The site on this PcfJ domain-containing protein from Vagococcus posed a mixed chemical problem: a strand offering backbone hydrogen bonds and aliphatic side chains, flanked by loops and helices rich in polar and charged groups. The binder facing it was a nanobody, numbered here sequentially along its chain, as is the target. Every structure and every change in binding came from computation, with nothing measured at the bench.

Target sequence: MLFPKDLQKAHDKAVDTINQLERELKRQTYEKRLSQIKKYDKEIDEFVFLVPKDLQEIVDEGNKLRHCVGNQNHLDRHAKGQTTIVFIRQKDKPNKPYFTMEYANQHVVQIQGKRNREEVPTNISQAVIQWEKYIKKIS

Starting nanobody: QVQLQESGGGLVQPGGSLRLSCAASGTTVGLRQMGWYRQAPGKERELVASISYDGGIKYAESVEGRFTISRDNVKNTLYLQMNSLKPEDTAMYYCRDPIRNSWGQGTQVTVSS

This is the structural model for those sequences.
């Protein structure tokens, strides 16, 4: 005699175990990526440049700023090393998203603010130029 | 060292068209975010259109559907096709590399009957 609730409980546990294993593998893979890019963290002028500590921070950045850099395509490229997403935040508000930068092919290629429409302020551009000089020094 | 030179402005009647060009040197248009901005007399500069390095395009609401940003990577040139021009489009138009914080000198667009 089969007990349908026992079969369902076993199935649900197996699915949950598989999901936990998948999350852990993604975390371990990103830890290697993070160790390679953590040196990109830098304080310049009134800003801090921060690499994502985990992939969820990229999603959170995109949600807070309502820009496309936080979408799955950019997240996947960042995780694979095809681009590097860097947060630009005010030094006195380091947990508040402000601007998001992309670094690819040895160049800064994009700076985005809220809704992809915000003009890049001069002080942000100047700090990014200094950040590029710093990256050239440590490469 | 980035140099941006706009051209293609002029006087045009309402409903007319113009194509602006921005010849760039010292930066690679196809590898960087670029934008067109404008400034009407007595007003602040505003973003008109931007194109990201990967081809993503954004327009100001006032110009969407009438203006088209594009680029030619061989000529290293950014374009703004302006159709259905209105008197409120009258402004000095500027090309910008926001990463290097570089601006062109601008080209005047005047829409008047």
């Amino acid at each position: 005699m089969l007990f349908p609730k026992d079969l369902q409980k076993a199935h649900d546990k197996a699915v949950d175990t598989i999901n936990q294993l998948e999350r852990e593998l993604k975390r371990q893979t990103y830890e290697k990526r993070l160790s390679q890019i953590k040196k990109y963290d830098k304080e310049i002028d009134e800003f801090v440049f921060l690499v994502p500590k985990d992939l969820q921070e990229i999603v959170d950045e995109g949600n807070k700023l309502r820009h496309c850099v936080g979408n799955q395509n950019h997240l996947d490229r960042h995780a694979k090393g095809q681009t590097t997403i860097v947060f630009i935040r005010q030094k006195d508000k380091p947990n508040k998203p402000y601007f998001t930068m992309e670094y690819a092919n040895q160049h800064v290629v994009q700076i985005q603010g809220k809704r992809n429409r915000e003009e890049v302020p001069t002080n942000i551009s100047q700090a990014v130029i200094q950040w590029e000089k710093y990256i050239k020094k440590i490469s | 060292q980035v140099q941006l030179q706009e051209s293609g402005g002029g006087l045009v009647q309402p409903g007319g068209s113009l194509r602006l060009s921005c010849a760039a040197s010292g930066t690679t248009v196809g590898l960087r975010q670029m934008g067109w901005y404008r400034q009407a007399p007595g007003k602040e500069r505003e973003l008109v259109a931007s194109i990201s390095y990967d081809g993503g395009i954004k327009y100001a609401e006032s110009v969407e559907g009438r203006f088209t940003i594009s680029r030619d990577n061989v000529k290293n040139t950014l374009y703004l096709q302006m159709n259905s021009l209105k008197p409120e489009d009258t402004a000095m138009y500027y090309c910008r590399d926001p990463i290097r914080n570089s601006w062109g000198q601008g080209t005047q667009v005047t829409v008047s009957s």

Each mutant was built on the baseline, the best design up to that point, and compared with it.

With Asn101Trp present, the binder's predicted hold loosened drastically. Asn101, in CDR3, had rested against the target's Thr122 and Ser125, and the mutant found no reliable binding mode. An indole was probably too bulky for this polar end of a helix.

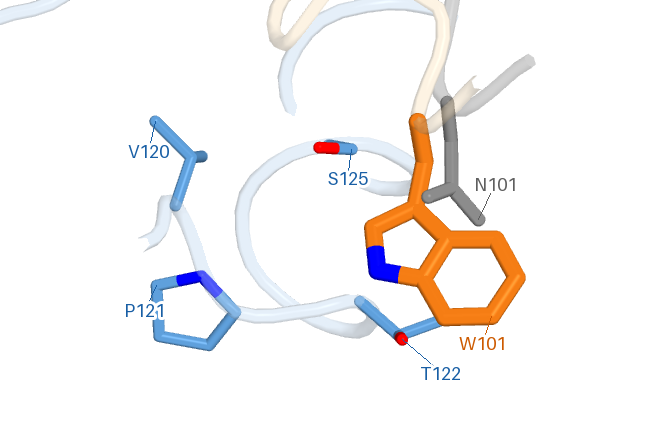
Asn101Trp beside the target's Thr122 and Ser125, with the old side chain gray, the new one orange and target residues blue. Only one of the repeated predictions is pictured each time, with dashes for its possible hydrogen bonds; the text counts only contacts that most of the models share.

Under Tyr53Pro, the modelled interface became neither stronger nor weaker, and the baseline stayed. This CDR2 tyrosine had hydrogen-bonded to the target's Arg77 and Glu102 and lain against Glu102, Val109 and Gln110. Proline kept only the Val109 contact, and the contacts did not reveal why so much could be lost so cheaply.

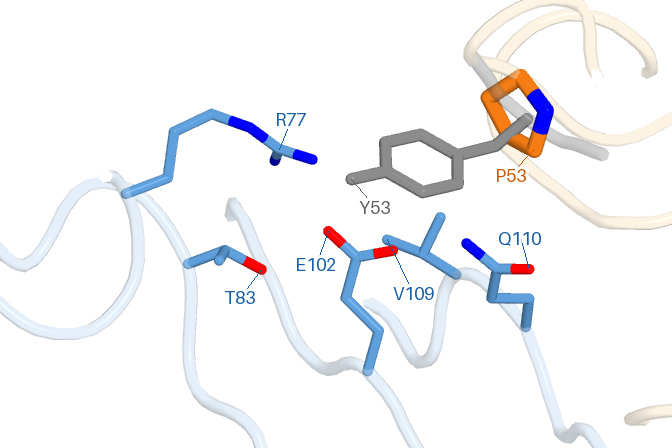
Tyr53Pro with the target's Arg77, Glu102, Val109 and Gln110.

In the Ser52Thr mutant, the predicted interaction was essentially preserved, and the mutation was not kept. Serine, also in CDR2, had only grazed the target's Gln110, and threonine grazed Gln112 as well. The added methyl apparently buried too little surface to matter.

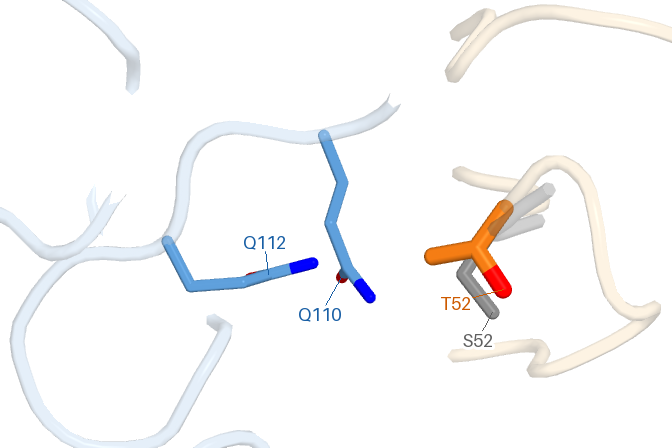
Ser52Thr near the target's Gln110 and Gln112.

For Pro98Tyr, computed binding was far weaker than in the baseline. The CDR3 proline had sat against the target's Val120 while its backbone hydrogen-bonded to Ser125. With tyrosine, no convincing complex emerged, perhaps because the loop had lost a conformational restraint and gained a ring it could not accommodate.

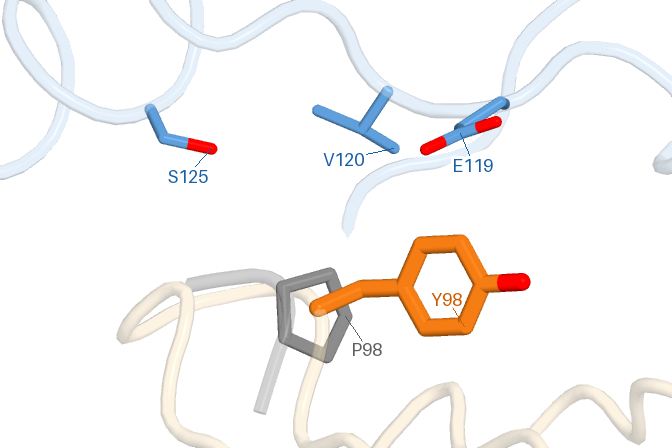
Pro98Tyr with the target's Glu119, Val120 and Ser125.

The effect of Arg32His was a tighter predicted hold, and this mutant became the baseline. In CDR1, arginine had hydrogen-bonded to the backbone of the target's Val108, whereas histidine leaned on Val109. The binder's Ile99 shifted its packing from Val109 to Gln110, and Tyr53 stopped packing against Gln110. A compact ring may have sat better on the strand than a long, flexible cation.

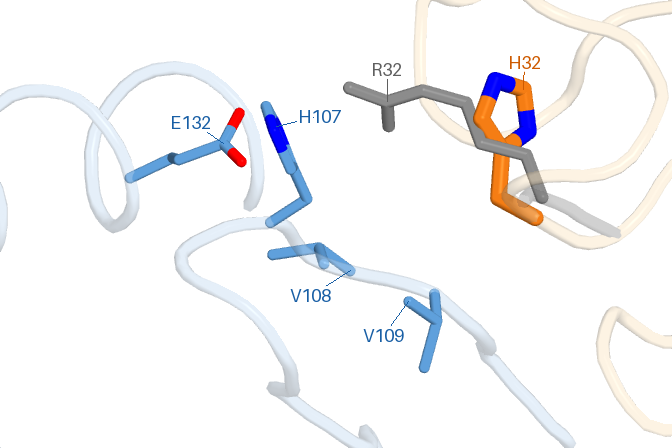
Arg32His along the target's His107, Val108 and Val109.

Once Gln33Arg was introduced, the modelled grip loosened sharply. Gln33, in CDR1, had paired its main chain with that of the target's Val109 and hydrogen-bonded to the backbone of Ile111. Arginine left no dependable pose, suggesting that its length and charge were incompatible with so close an approach to the strand.

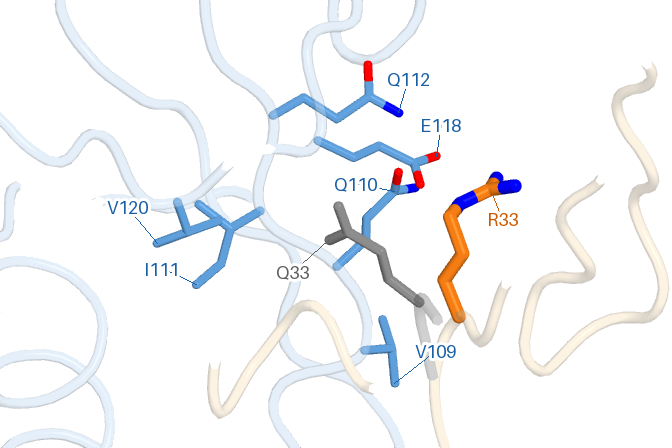
Gln33Arg with the target's Val109, Gln110 and Ile111.

Under His32Met, the predicted interface became weaker, so histidine stayed. Methionine lay against the target's His107 instead of Val109, which the binder's Ile99 contacted again. Like the original arginine, it is a flexible chain, and it may have been a poorer cover for Val109 than the flat imidazole.

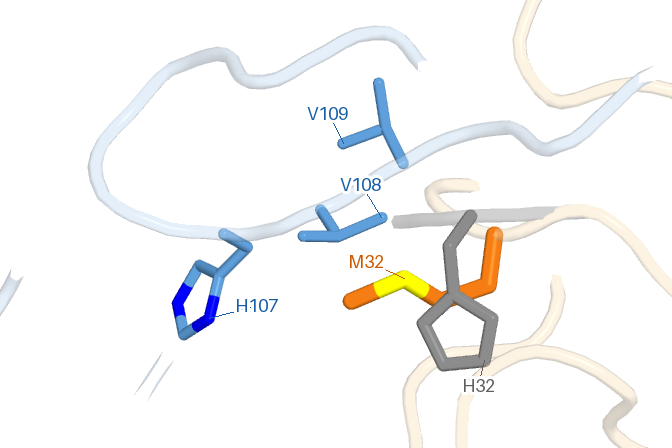
His32Met beside the target's His107 and Val109.

In the Asn101Gln mutant, the computed interaction was weakened. Glutamine retained the packing against the target's Thr122 and Ser125 and added hydrogen bonds to Thr122 and the backbone of Val120 and Pro121. However, the binder's Arg96 lost its bond to Val120, and Pro98 lost both Val120 and Ser125. Ile99 picked up Val109 and a backbone bond to Ser125, but the extra methylene seemed to have unsettled CDR3 overall.

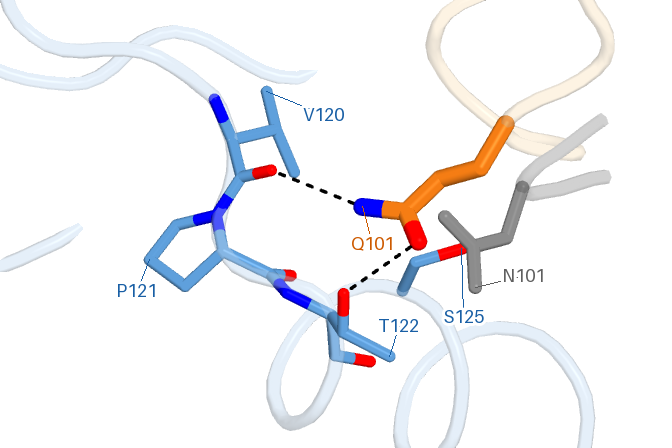
Asn101Gln with the target's Val120, Pro121, Thr122 and Ser125.

For Ile57Thr + Asn101Asp, predicted binding was stronger than in the baseline, and both mutations were carried forward. Position 57, in CDR2, made no persistent target contact with either residue. Aspartate packed as asparagine had and added hydrogen bonds to the target's Thr122 and Gln126. A short carboxylate suits the start of a helix, which made it the likelier contributor, but neither mutation was tested alone.

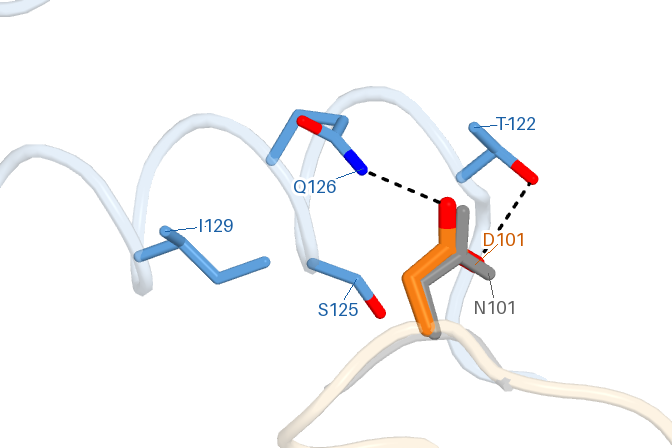
Asn101Asp with the target's Thr122, Ser125 and Gln126.

Gln33Tyr made the modelled hold much looser. In the baseline, glutamine had lain against the target's Gln110 besides bonding to the backbone of Val109 and Ile111, and the mutant had no well-defined pose. Since tyrosine is uncharged, crowding or loss of the amide offered a better common explanation at this position than charge.

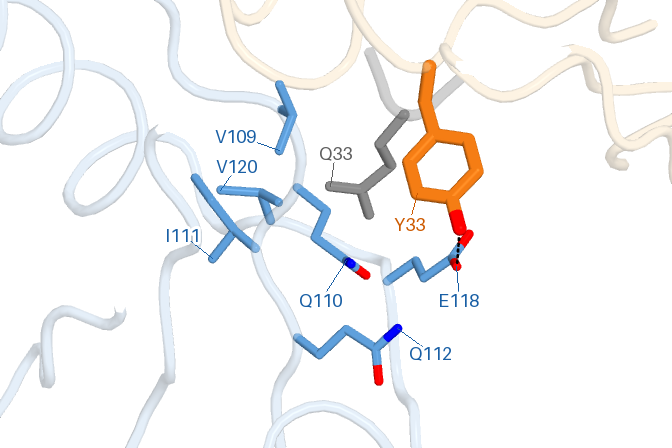
Gln33Tyr with the target's Val109, Gln110 and Ile111.

With His32Leu + Gln33Phe in place, the predicted hold slackened greatly. The pair removed both the imidazole on the target's Val109 and the amide beside Ile111, and no credible complex remained. The earlier substitutions at binder position 33 made phenylalanine the natural suspect, although leucine's share could not be separated.

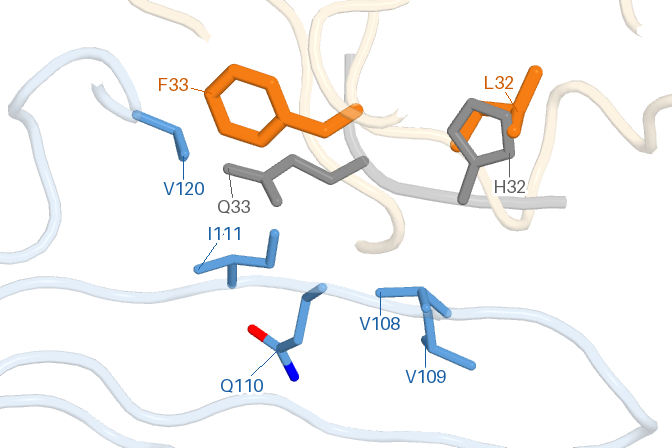
His32Leu + Gln33Phe along the target's strand from Val108 to Ile111.

Under Ile99Ser, the computed interface became far weaker. This CDR3 isoleucine had nestled against the target's Val108, Gln110 and Ile111, and with serine the nanobody could not be placed reliably. A small hydroxyl side chain presumably left that largely nonpolar patch unfilled.

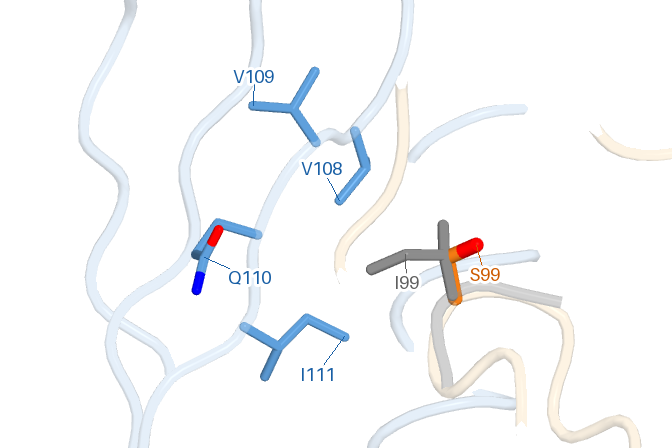
Ile99Ser overlaid on the baseline pose, with the target's Val108, Gln110 and Ile111.

In the Leu31Glu mutant, the predicted interaction was strengthened, making it the new baseline. The CDR1 leucine had merely brushed the target's His107 and Val109. Glutamate packed against His107 and formed a backbone hydrogen bond with it, although the binder's Asp101 lost its bond to Thr122. A polar residue plausibly suited this margin better, but no salt bridge was seen.

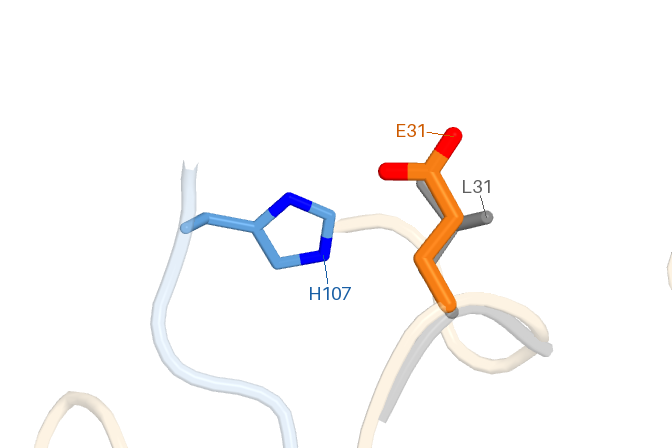
Leu31Glu beside the target's His107.

For Ile99Asp, modelled binding was much weaker than in the baseline, again without a trustworthy pose. Aspartate gave up the hydrocarbon that had met the target's Val108, Gln110 and Ile111, and burying a carboxylate there would probably have carried a further desolvation cost.

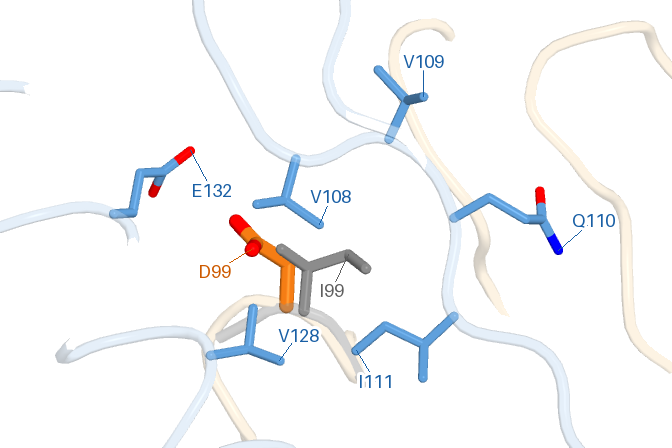
Ile99Asp overlaid on the baseline pose, with the target's Val108, Gln110, Ile111 and Glu132.

The effect of Arg100Trp was a far looser predicted hold. Arg100, in CDR3, had formed a salt bridge with the target's Glu132, while tryptophan only skimmed Ile129 on the same helix. That glancing contact seemed a poor exchange for an ion pair.

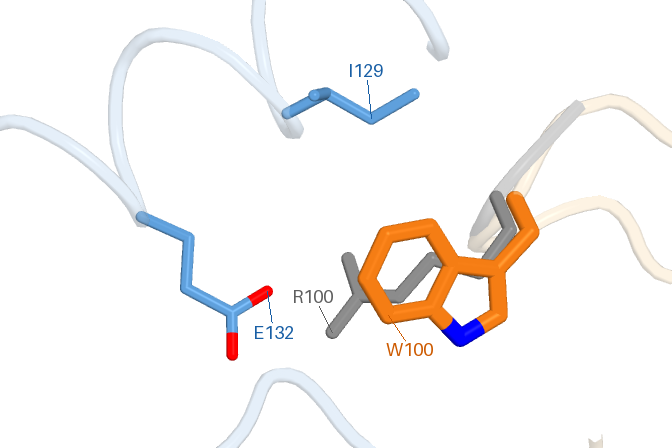
Arg100Trp with the target's Ile129 and Glu132.

When Gln33Leu + Tyr53Asp was present, the computed grip loosened severely, and no convincing arrangement was found. Leucine lacked the amide that had faced the backbone of the target's Ile111. Aspartate removed the ring spanning Glu102, Val109 and Gln110 and might have been repelled by Glu102. Either mutation could have been responsible.

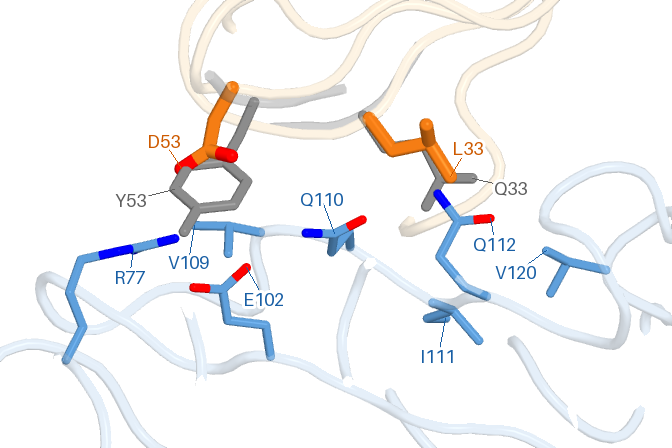
Gln33Leu + Tyr53Asp with the target's Arg77, Glu102, Val109, Gln110 and Ile111.

Under Arg100Ile, the predicted interface became weaker, though less dramatically than with tryptophan. The salt bridge to the target's Glu132 again gave way to a faint contact with Ile129. The binder's Ile99 regained Val109, but His32 lost it, and Glu31 lost its backbone bond to His107. Both hydrophobic replacements thus pointed to the value of the positive charge.

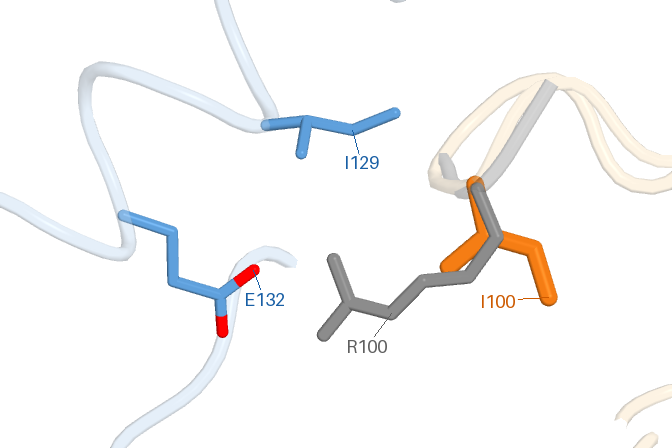
Arg100Ile with the target's Ile129 and Glu132.

In the Tyr53Leu mutant, the modelled interaction was weakened, and tyrosine stayed. Leucine touched only the target's Val109, forfeiting the hydrogen bonds to Arg77 and Glu102, the packing on Glu102 and Gln110, and a backbone bond to Gln110. Proline had been tolerated with the same lone contact, albeit in an earlier baseline, so lost contacts alone did not explain the result.

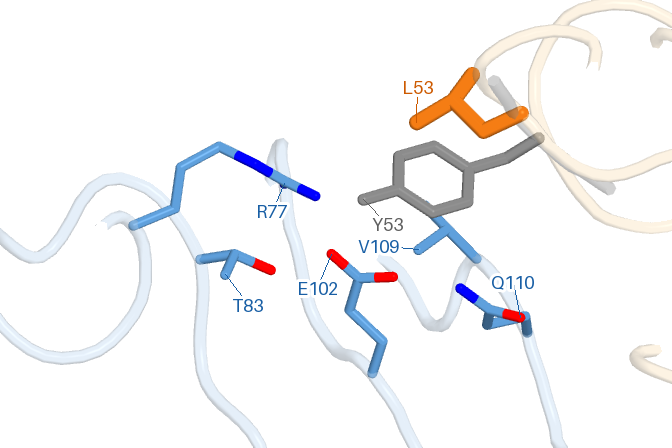
Tyr53Leu with the target's Arg77, Glu102, Val109 and Gln110.

The best design therefore carried Leu31Glu + Arg32His + Ile57Thr + Asn101Asp. Its predicted binding was far better than that of the starting nanobody, although confidence in the modelled interface was only moderate.

Final nanobody: QVQLQESGGGLVQPGGSLRLSCAASGTTVGEHQMGWYRQAPGKERELVASISYDGGTKYAESVEGRFTISRDNVKNTLYLQMNSLKPEDTAMYYCRDPIRDSWGQGTQVTVSS

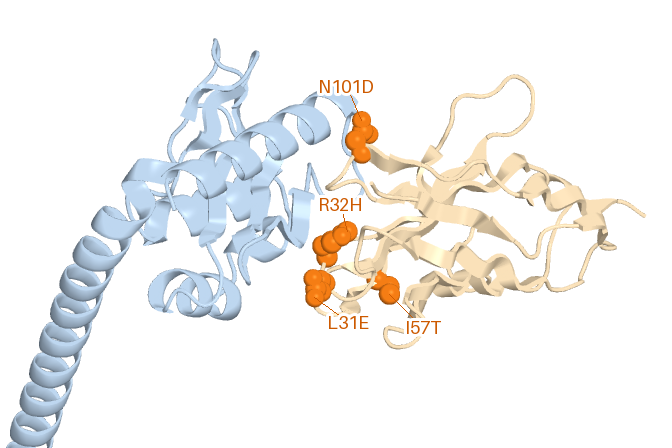
The final complex, with the target pale blue, the binder pale orange and the side chains that differ from the start as orange spheres.

Taken together, the predictions favored a binder that closely followed the target's strand from His107 to Ile111, using glutamine at position 33 to bond to its backbone and a branched hydrophobe, Ile99, against its nonpolar side chains. Beside these they favored a compact ring at 32 on Val109 and glutamate at 31 by His107. Toward the helix, they preferred Pro98 against the target's Val120, a cation at 100 for Glu132, and a short polar residue at 101, probably best as aspartate. Tyrosine remained a sound choice at binder position 53, though proline had matched it once. The modelled contacts of the binder's Tyr37, Leu47, Lys58, Glu61 and Arg96, mostly with the loop from Asn116 to Val120, went untested. The substitutions to avoid, by these predictions, were bulkier side chains at 33, 98 or 101, small polar or acidic ones at 99, and hydrophobic ones at 100.